The target is the metal binding domain of Ada, from Alphaproteobacteria.

Target sequence: MSSPLQNRVTPFGDIAAVSARGGMMGNRGGRLHGPERRLGRRRWASKAWICCELAFRGRQRVVMGESYTELFFLDEAVALAAGHRPCFECRRREARAFAAAWAEAFDLPAPPRAPAMDARLHAERLGPRRRGAPAALPEGAMFAVGAQAFLRVGEGAQAWSWSGYGACAPAPEVMAEILTPPAMVAALRHGFRPRLHPSAEAG

Starting minibinder sequence: DRERRIAELEARQREALNRNNRSGLPITDAHVAFLVWAFMSQDSGVRDPAELERQVRRQGRSARLSREAIALLVEIVRLMR

Structure prediction before any mutation:
């Protein structure tokens, strides 16, 4: 078996080469690889970072084609933490729910269009991360202790890995680095429910 | 005695984690305790110590912990069983 492509995304937004299979896919607005399917120095091509279905309109696993560098995530919680929002093409219902939750969170008269959300998320995912108590995060948000990422579920947290989430532990009382961008956290608080890997013990 | 050895390993773990810590949020003893607990919170039905150690190593590699940090976690797991 050949070496895995560098197209798996961590909750920190890093793009790694691992053999793990993701549950969701997406892109960062264009091509990041060369003709030999090797990444350059670029980690995004536009402000439109999306999370998509693995299959759309019969197209599956056309990885690092001519149009986009396809990226893979364990689940949507990882995608949100990395700054990717639902795709308005293949996940229209979810994208509309996300925009509606955003509008409620920011007291907007109507759900915003994607470019407005993308601009804010771009600033957030490239800026410094917030710090805070994990117990204050909504379900589906992610935080880190050092290099270990965790998913907030119920009143607890589960350690992230490429293959899924570990056993549920009580949410820690210590300050942690919050991985999920503030606007994504706000959307989660206002009813957006991300698609989680089956190992997540969400209620 | 066993508790003393675990405390020594946890102190070394704190240092190892901080050497690779890119967040700027210092790793404290409370963070180590939470990480150890989280790594030890595998299915309580797992009776094979080798399987638990394999799980700890897989999780540590997925988290991109240094080889030193992973080895220390495995040692702590061995002593806490």
């Amino acid at each position: 078996m050949s070496s895995p492509l560098q197209n798996r995304v961590t909750p920190f937004g890093d793009i790694a080469a691992v053999s793990a299979r993701g549950g969701m896919m997406g892109n960062r607005g264009g091509r990041l690889h060369g003709p030999e399917r090797r990444l350059g120095r670029r980690r995004w091509a536009s402000k439109a970072w999306i999370c998509c279905e693995l299959a759309f309109r019969g197209r599956q696993r056309v990885v690092m084609g001519e149009s986009y560098t396809e990226l893979f995530f364990l689940d949507e919680a990882v995608a949100l933490a990395a700054g990717h929002r639902p795709c308005f093409e293949c996940r229209r219902r979810e994208a509309r729910a996300f925009a509606a939750a955003w509008a409620e969170a920011f007291d907007l008269p109507a759900p915003p269009r994607a470019p407005a959300m993308d601009a804010r998320l771009h600033a957030e995912r490239l800026g410094p991360r917030r710090r805070g108590a994990p117990a204050a995060l909504p379900e589906g948000a992610m935080f880190a202790v050092g290099a270990q990422a965790f998913l907030r579920v119920g009143e607890g947290a589960q350690a992230w890995s490429w293959s899924g989430y570990g056993a549920c532990a009580p949410a820690p009382e210590v300050m942690a680095e919050i991985l999920t961008p503030p606007a994504m956290v706000a959307a989660l608080r206002h009813g957006f429910r991300p698609r989680l890997h089956p190992s997540a013990e969400a209620g | 005695d066993r508790e003393r050895r675990i405390a020594e390993l946890e102190a070394r773990q704190r240092e190892a984690l901080n050497r690779n810590n890119r967040s700027g949020l210092p790793i404290t003893d409370a963070h180590v305790a939470f990480l150890v607990w989280a790594f030890m919170s595998q299915d309580s039905g797992v009776r094979d110590p080798a399987e638990l150690e394999r799980q700890v190593r897989r999780q540590g590699r997925s988290a991109r912990l240094s080889r030193e940090a992973i080895a220390l976690l495995v040692e702590i797991v061995r002593l806490m069983r």

However plausible they look, the structures and binding effects described here are computed, not measured.

## Design 1: Ser41 to Leu, Gln42 to Ile

Both original residues sit on the binder's second helix and just graze target Ala167. Predicted binding is sharply reduced, so the starting design remains the parent, the best sequence so far. No reliable complex emerges, and such faint original contacts don't explain why.

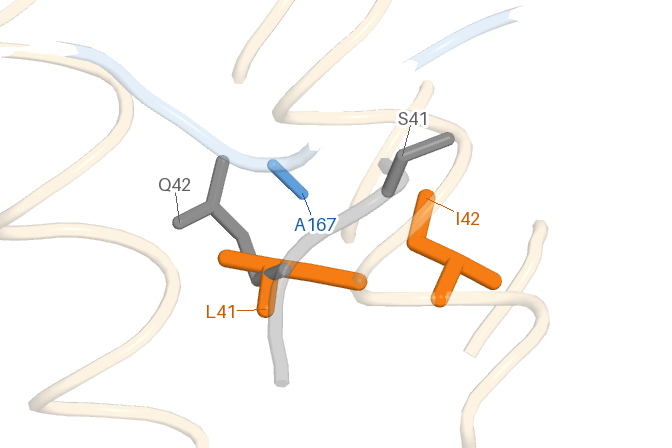
Ser41 to Leu and Gln42 to Ile on the parent's pose near target Ala167, with old side chains gray, new ones orange and target residues blue. Here and below, any dashes link polar atoms that lie close in one sampled model; the discussion ignores those that don't recur across predictions.

## Design 2: Phe39 to Tyr, Ser41 to Leu

Phe39, also on helix 2, rests against target Gln148, while Ser41 brushes Ala167. The pair comes out far behind in the prediction. The binder's placement is uncertain, leaving the cause open.

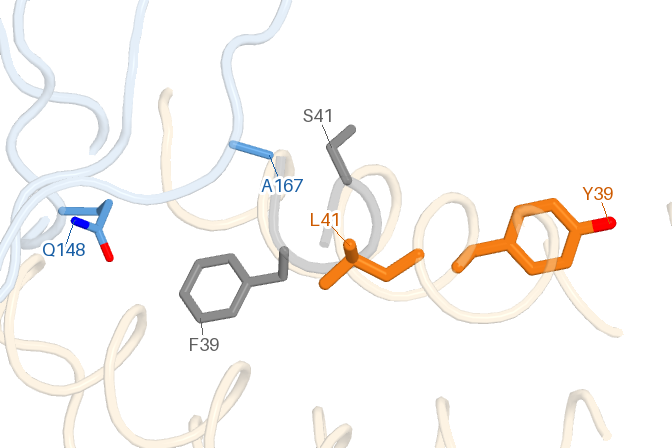
Phe39 to Tyr and Ser41 to Leu on the parent's pose, beside target Gln148 and Ala167.

## Design 3: Ile27 to Thr, Phe34 to Leu

Loop residue Ile27 touches target Val145, and Phe34 on helix 2 lies against Val145, Phe150 and Pro172. These substitutions are expected to reduce affinity greatly. There is no dependable pose, but both shrink a side chain, which may leave this hydrophobic patch poorly covered.

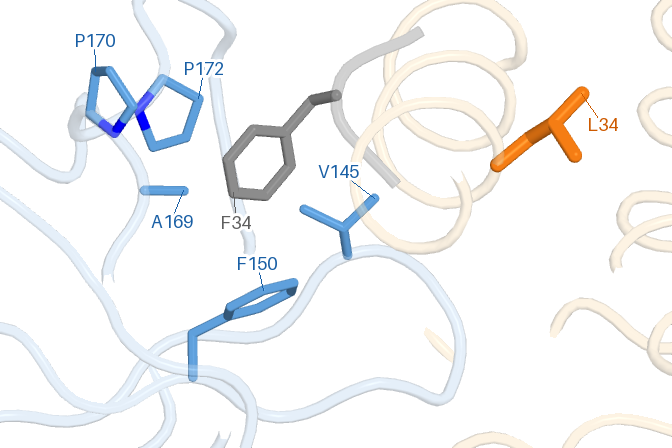
Phe34 to Leu on the parent's pose, among target Val145, Phe150 and Pro172.

## Design 4: Leu25 to Glu, Leu65 to Val

Both leucines occupy loops: Leu25 nestles against target Arg131, Met175 and Ala176, while Leu65 skims Ala147. Predicted binding falls steeply, with no convincing bound arrangement. Glutamate could in principle pair with Arg131, but may be a poor replacement for leucine's nonpolar packing.

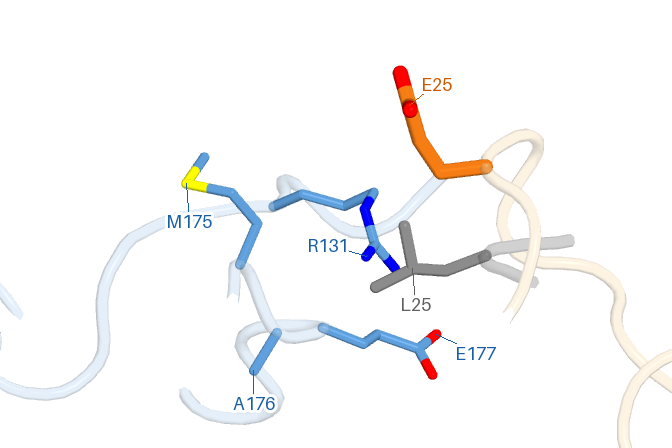
Leu25 to Glu near target Arg131, Met175, Ala176 and Glu177.

## Design 5: Gln13 to Leu, Ser41 to Leu

Gln13 on helix 1 has no lasting target contact, and Ser41 grazes target Ala167. Predicted binding is improved, and both substitutions pass into the new parent.

Leu13 still makes no stable contact, Leu41 only brushes Ala167, and binder Gly24 loses its backbone hydrogen bond to target Arg131. The contacts don't explain the gain, though leucine's preference for helices might help.

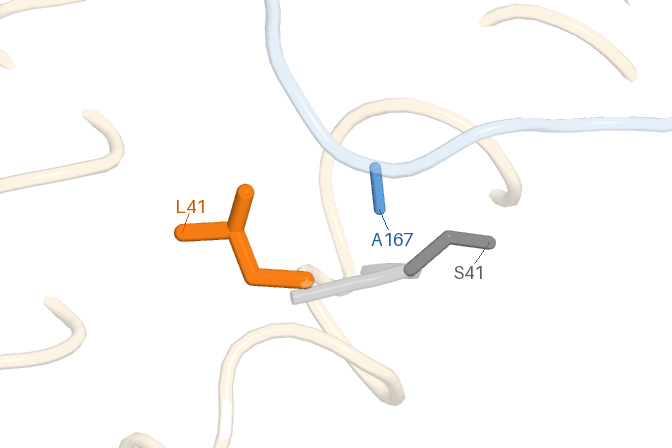
Ser41 to Leu beside target Ala167.

## Design 6: Ser23 to Asn, Arg64 to Gly

In this parent's loops, the Ser23 backbone hydrogen-bonds to target Arg131, and Arg64 forms a salt bridge with target Asp14. The design comes out behind in the prediction.

Asn23 now leans on target Glu177, and Gly64 skims Ala147. Binder Ser62 gains a backbone hydrogen bond to target Trp162, but Leu35 and Ala63 lose their packing against target Val145 and Gln148, respectively. The combined losses may outweigh the gains.

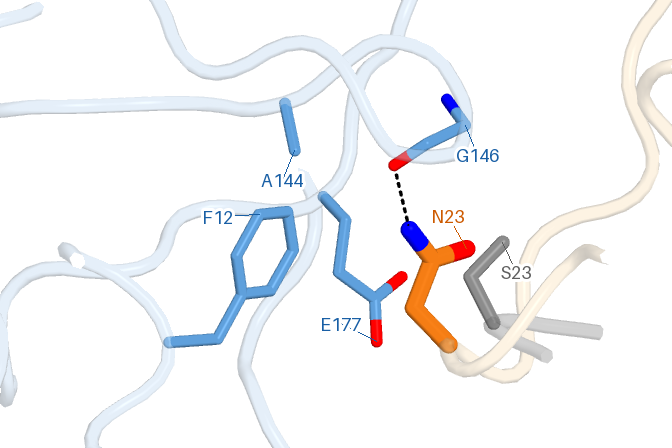
Ser23 to Asn near target Phe12, Ala144, Gly146 and Glu177.

## Design 7: Gln42 to Ile, Ser44 to Pro

Neither Gln42 on helix 2 nor Ser44 in the following loop consistently touches the target. Predicted binding is greatly improved, making this the parent.

Ile42 grazes target Gly166 and Ala167, and Pro44 settles against Ala167. Binder Leu41 gains a backbone-to-backbone hydrogen bond with that alanine, although Leu35 loses contact with target Val145. Proline's rigidity may help align the two backbones. Both substitutions from design 1 are now present, so their effect appears to depend on context.

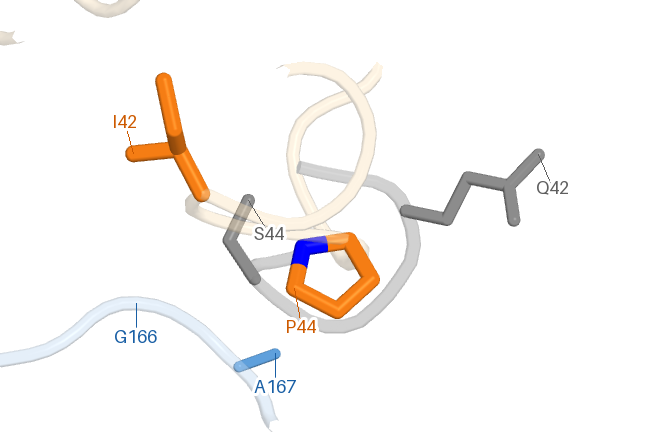
Gln42 to Ile and Ser44 to Pro near target Gly166 and Ala167, with the old binder overlaid on the new pose.

## Design 8: Phe34 to Lys, Ser62 to Val

Phe34 now contacts target Phe143, Val145, Phe150 and Pro172. Ser62 on helix 3 touches target Ser161 and hydrogen-bonds to the Trp162 backbone. A large loss of affinity is expected, and the binder finds no clear position. Lysine probably suits the oily patch poorly, and valine lacks serine's hydrogen-bonding hydroxyl.

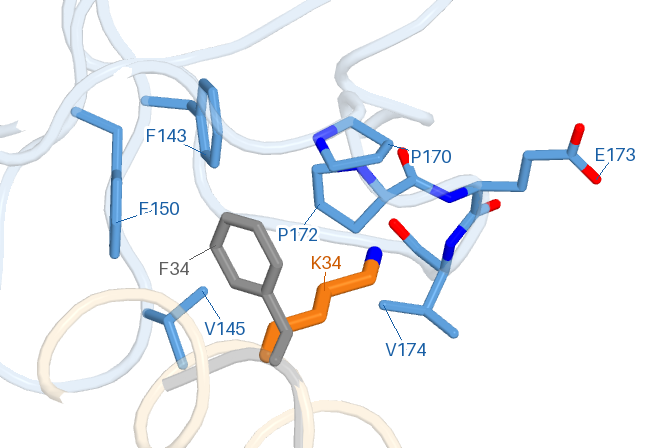
Phe34 to Lys on the parent's pose, among target Phe143, Val145, Phe150 and Pro172.

## Design 9: Leu25 to His, Leu41 to Phe

Leu25 lies against target Arg131, Met175 and Ala176, while Leu41 touches target Ala169 and bonds to the Ala167 backbone. The prediction puts this design far behind, without a trustworthy pose. Histidine may be too polar, or phenylalanine too bulky.

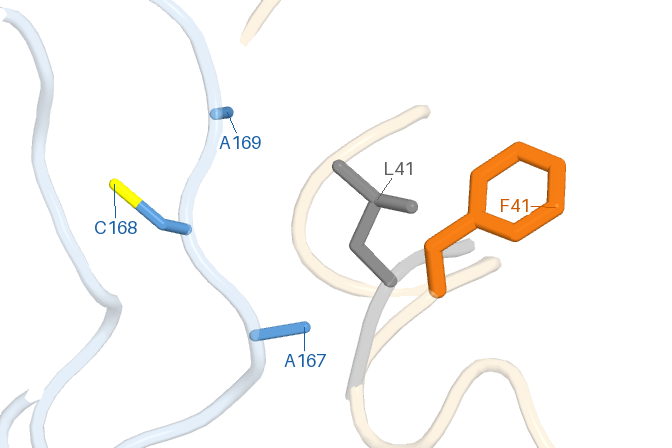
Leu41 to Phe on the parent's pose, beside target Ala167, Cys168 and Ala169.

## Design 10: Leu25 to Arg, Gln59 to Phe

Leu25 has the same neighbors, and Gln59 on helix 3 hydrogen-bonds to target Gln148 and the Trp160 backbone. Predicted binding is much reduced, and the complex is poorly defined. Arginine might repel target Arg131, while a phenyl ring cannot reproduce glutamine's hydrogen bonds.

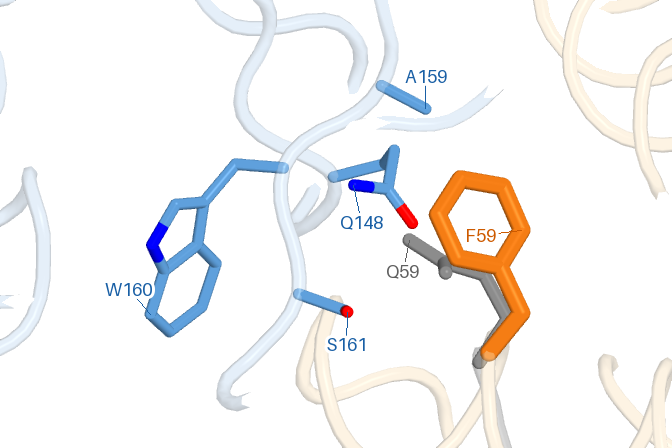
Gln59 to Phe on the parent's pose, near target Gln148 and Trp160.

## Design 11: Ser23 to Leu, Ser62 to Phe

Ser23 bonds through its backbone to target Arg131, and Ser62 engages target Ser161 and Trp162. Expected affinity drops sharply. With no credible pose the reason is tentative, but phenylalanine at 62 removes a hydroxyl and may crowd the target backbone.

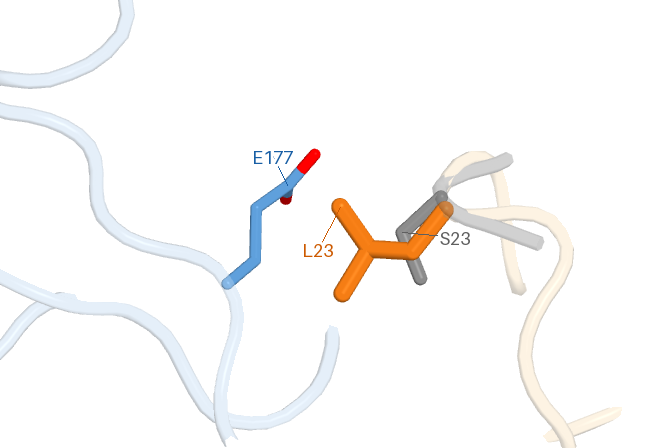
Ser23 to Leu on the parent's pose, near target Glu177.

## Design 12: Phe39 to Tyr, Arg64 to Gly

Phe39 rests on target Gln148, while Arg64 now only brushes target Asp14, Ala16 and Ala147. This design comes out ahead in the prediction and becomes the parent.

Tyr39 keeps the packing and adds a hydrogen bond to Gln148, a plausible source of the gain. Gly64 grazes Ala147, and unlike in design 6, there is no salt bridge to lose. Each substitution appeared earlier in a losing pair, and neither can take sole credit here.

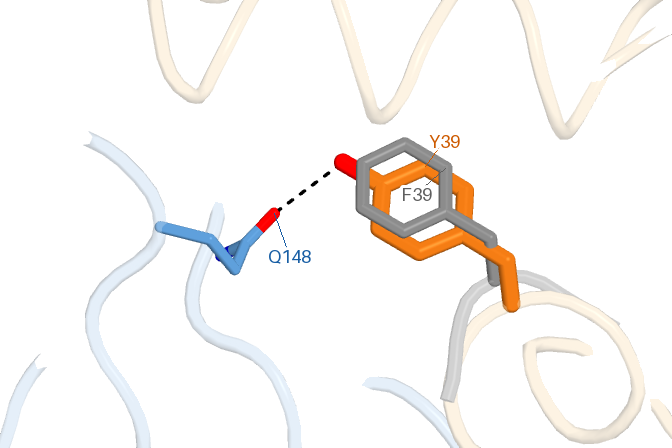
Phe39 to Tyr beside target Gln148.

## Design 13: Tyr39 to Pro, Gln59 to Ser

Both original residues hydrogen-bond to target Gln148, and Gln59 also reaches the Trp160 backbone. Predicted binding is severely reduced, with no settled binding mode. Proline likely distorts helix 2, and serine may be too short to make glutamine's bonds.

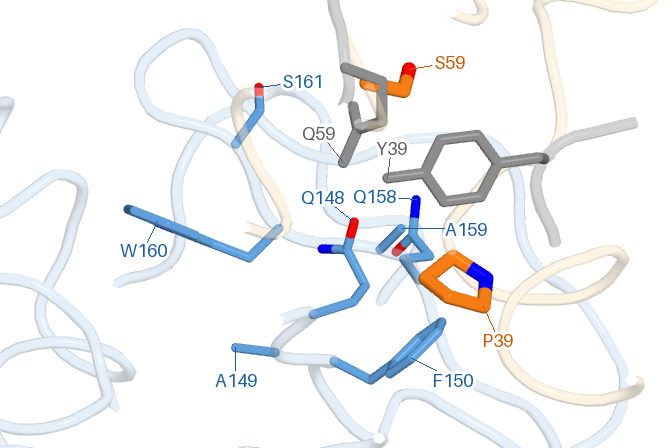
Tyr39 to Pro and Gln59 to Ser on the parent's pose, near target Gln148 and Trp160.

## Design 14: Phe34 to Val, Leu35 to Val

Phe34 covers its hydrophobic patch, and neighboring Leu35 touches target Gln148 and Phe150. The two valines come out far behind in the prediction.

Val34 keeps target Phe150 and Pro172 but loses Phe143 and Val145, while Val35 trades Gln148 for Val145. Binder Ala38 and Tyr39 lose packing, and Leu41 loses its backbone bond. Shorter, branched side chains probably unseat helix 2, and new loop contacts with the target apparently cannot compensate.

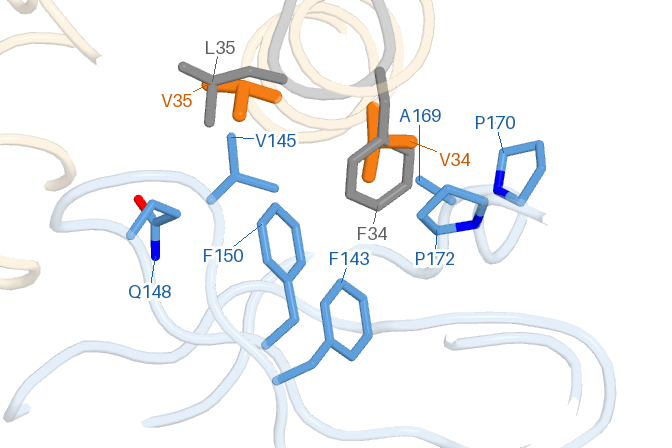
Phe34 to Val and Leu35 to Val among target Phe143, Val145, Gln148, Phe150 and Pro172.

## Design 15: Phe34 to Asn, Tyr39 to Asn

Phe34 sits on the patch around target Phe150, and Tyr39 engages target Gln148. Replacing both rings is expected to reduce affinity greatly. No reliable pose results, and small polar amides presumably cannot supply the same broad packing surface.

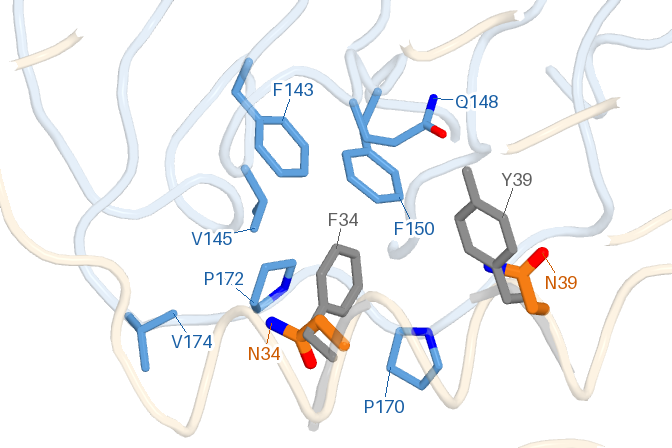
Phe34 to Asn and Tyr39 to Asn on the parent's pose, near target Val145, Gln148 and Phe150.

## Design 16: Trp37 to Phe, Ile42 to Gln

Trp37 on helix 2 lies against target Pro170, and Ile42 skims Gly166 and Ala167. Predicted binding is essentially unchanged, and the parent stays.

Phe37 contacts target Ala169 and Pro170, suggesting that a smaller ring suffices, while Gln42 brushes Ala159, Gly166 and Ala167. The binder loses Leu41's backbone bond and Pro44's packing, so those contacts may not fully explain design 7.

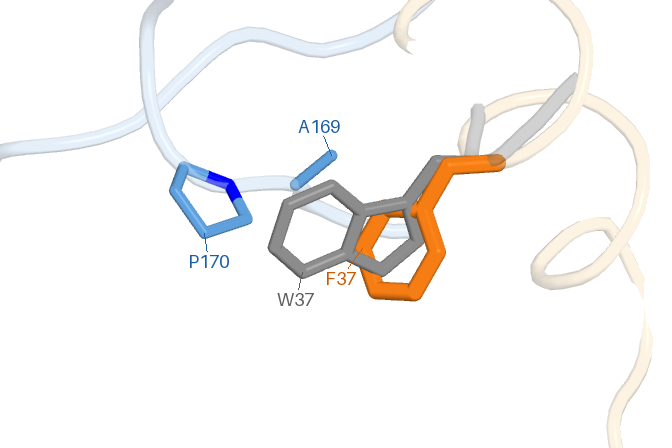
Trp37 to Phe beside target Ala169 and Pro170.

## Design 17: Leu41 to Val, Ser62 to Phe

Leu41 engages target Ala167 and Ala169, while Ser62 touches target Ser161 and hydrogen-bonds with Trp162. Predicted binding is strongly reduced.

Val41 rests on Ala167 without the backbone bond, and Phe62 only grazes target Trp160 and Ser161. Losing hydrogen bonds at both sites probably contributes.

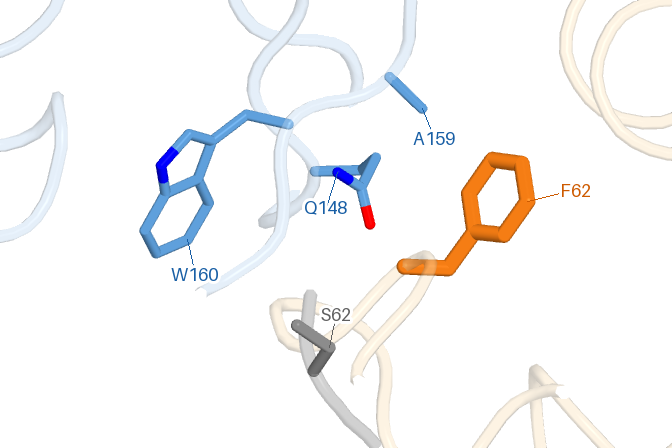
Ser62 to Phe near target Gln148, Ala159 and Trp160, with the old binder overlaid on the new pose.

## What the predictions favor

The best overall is design 12, far ahead of the start in predicted binding. It carries Gln13 to Leu, Phe39 to Tyr, Ser41 to Leu, Gln42 to Ile, Ser44 to Pro and Arg64 to Gly.

Final sequence: DRERRIAELEARLREALNRNNRSGLPITDAHVAFLVWAYMLIDPGVRDPAELERQVRRQGRSAGLSREAIALLVEIVRLMR

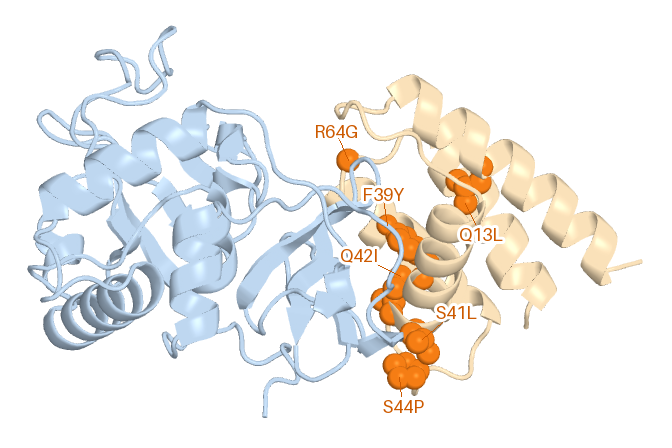
The final complex, with the target pale blue, the binder pale orange and side chains that differ from the start as orange spheres.

Because substitutions come in pairs, preferences at single positions are inferences. The predictions favor a hydrophobic center on helix 2: a large aromatic at 34 against target Phe143, Val145, Phe150 and Pro172, supported by binder Leu35 and Ala38. Tryptophan or phenylalanine at 37 covers target Pro170, and leucine at 25 suits the surface around target Met175.

Around that center, they favor well-placed hydrogen bonds: binder Tyr39 and Gln59 to target Gln148, and a small Ser62 to the Trp162 backbone. Binder Leu41 and Pro44 fit beside target Ala167, while position 42 looks more tolerant. The changes to avoid are smaller or polar residues at 34, polar or charged ones at 25, bulky or nonpolar ones at 62, loss of the amide at 59, and proline within helix 2.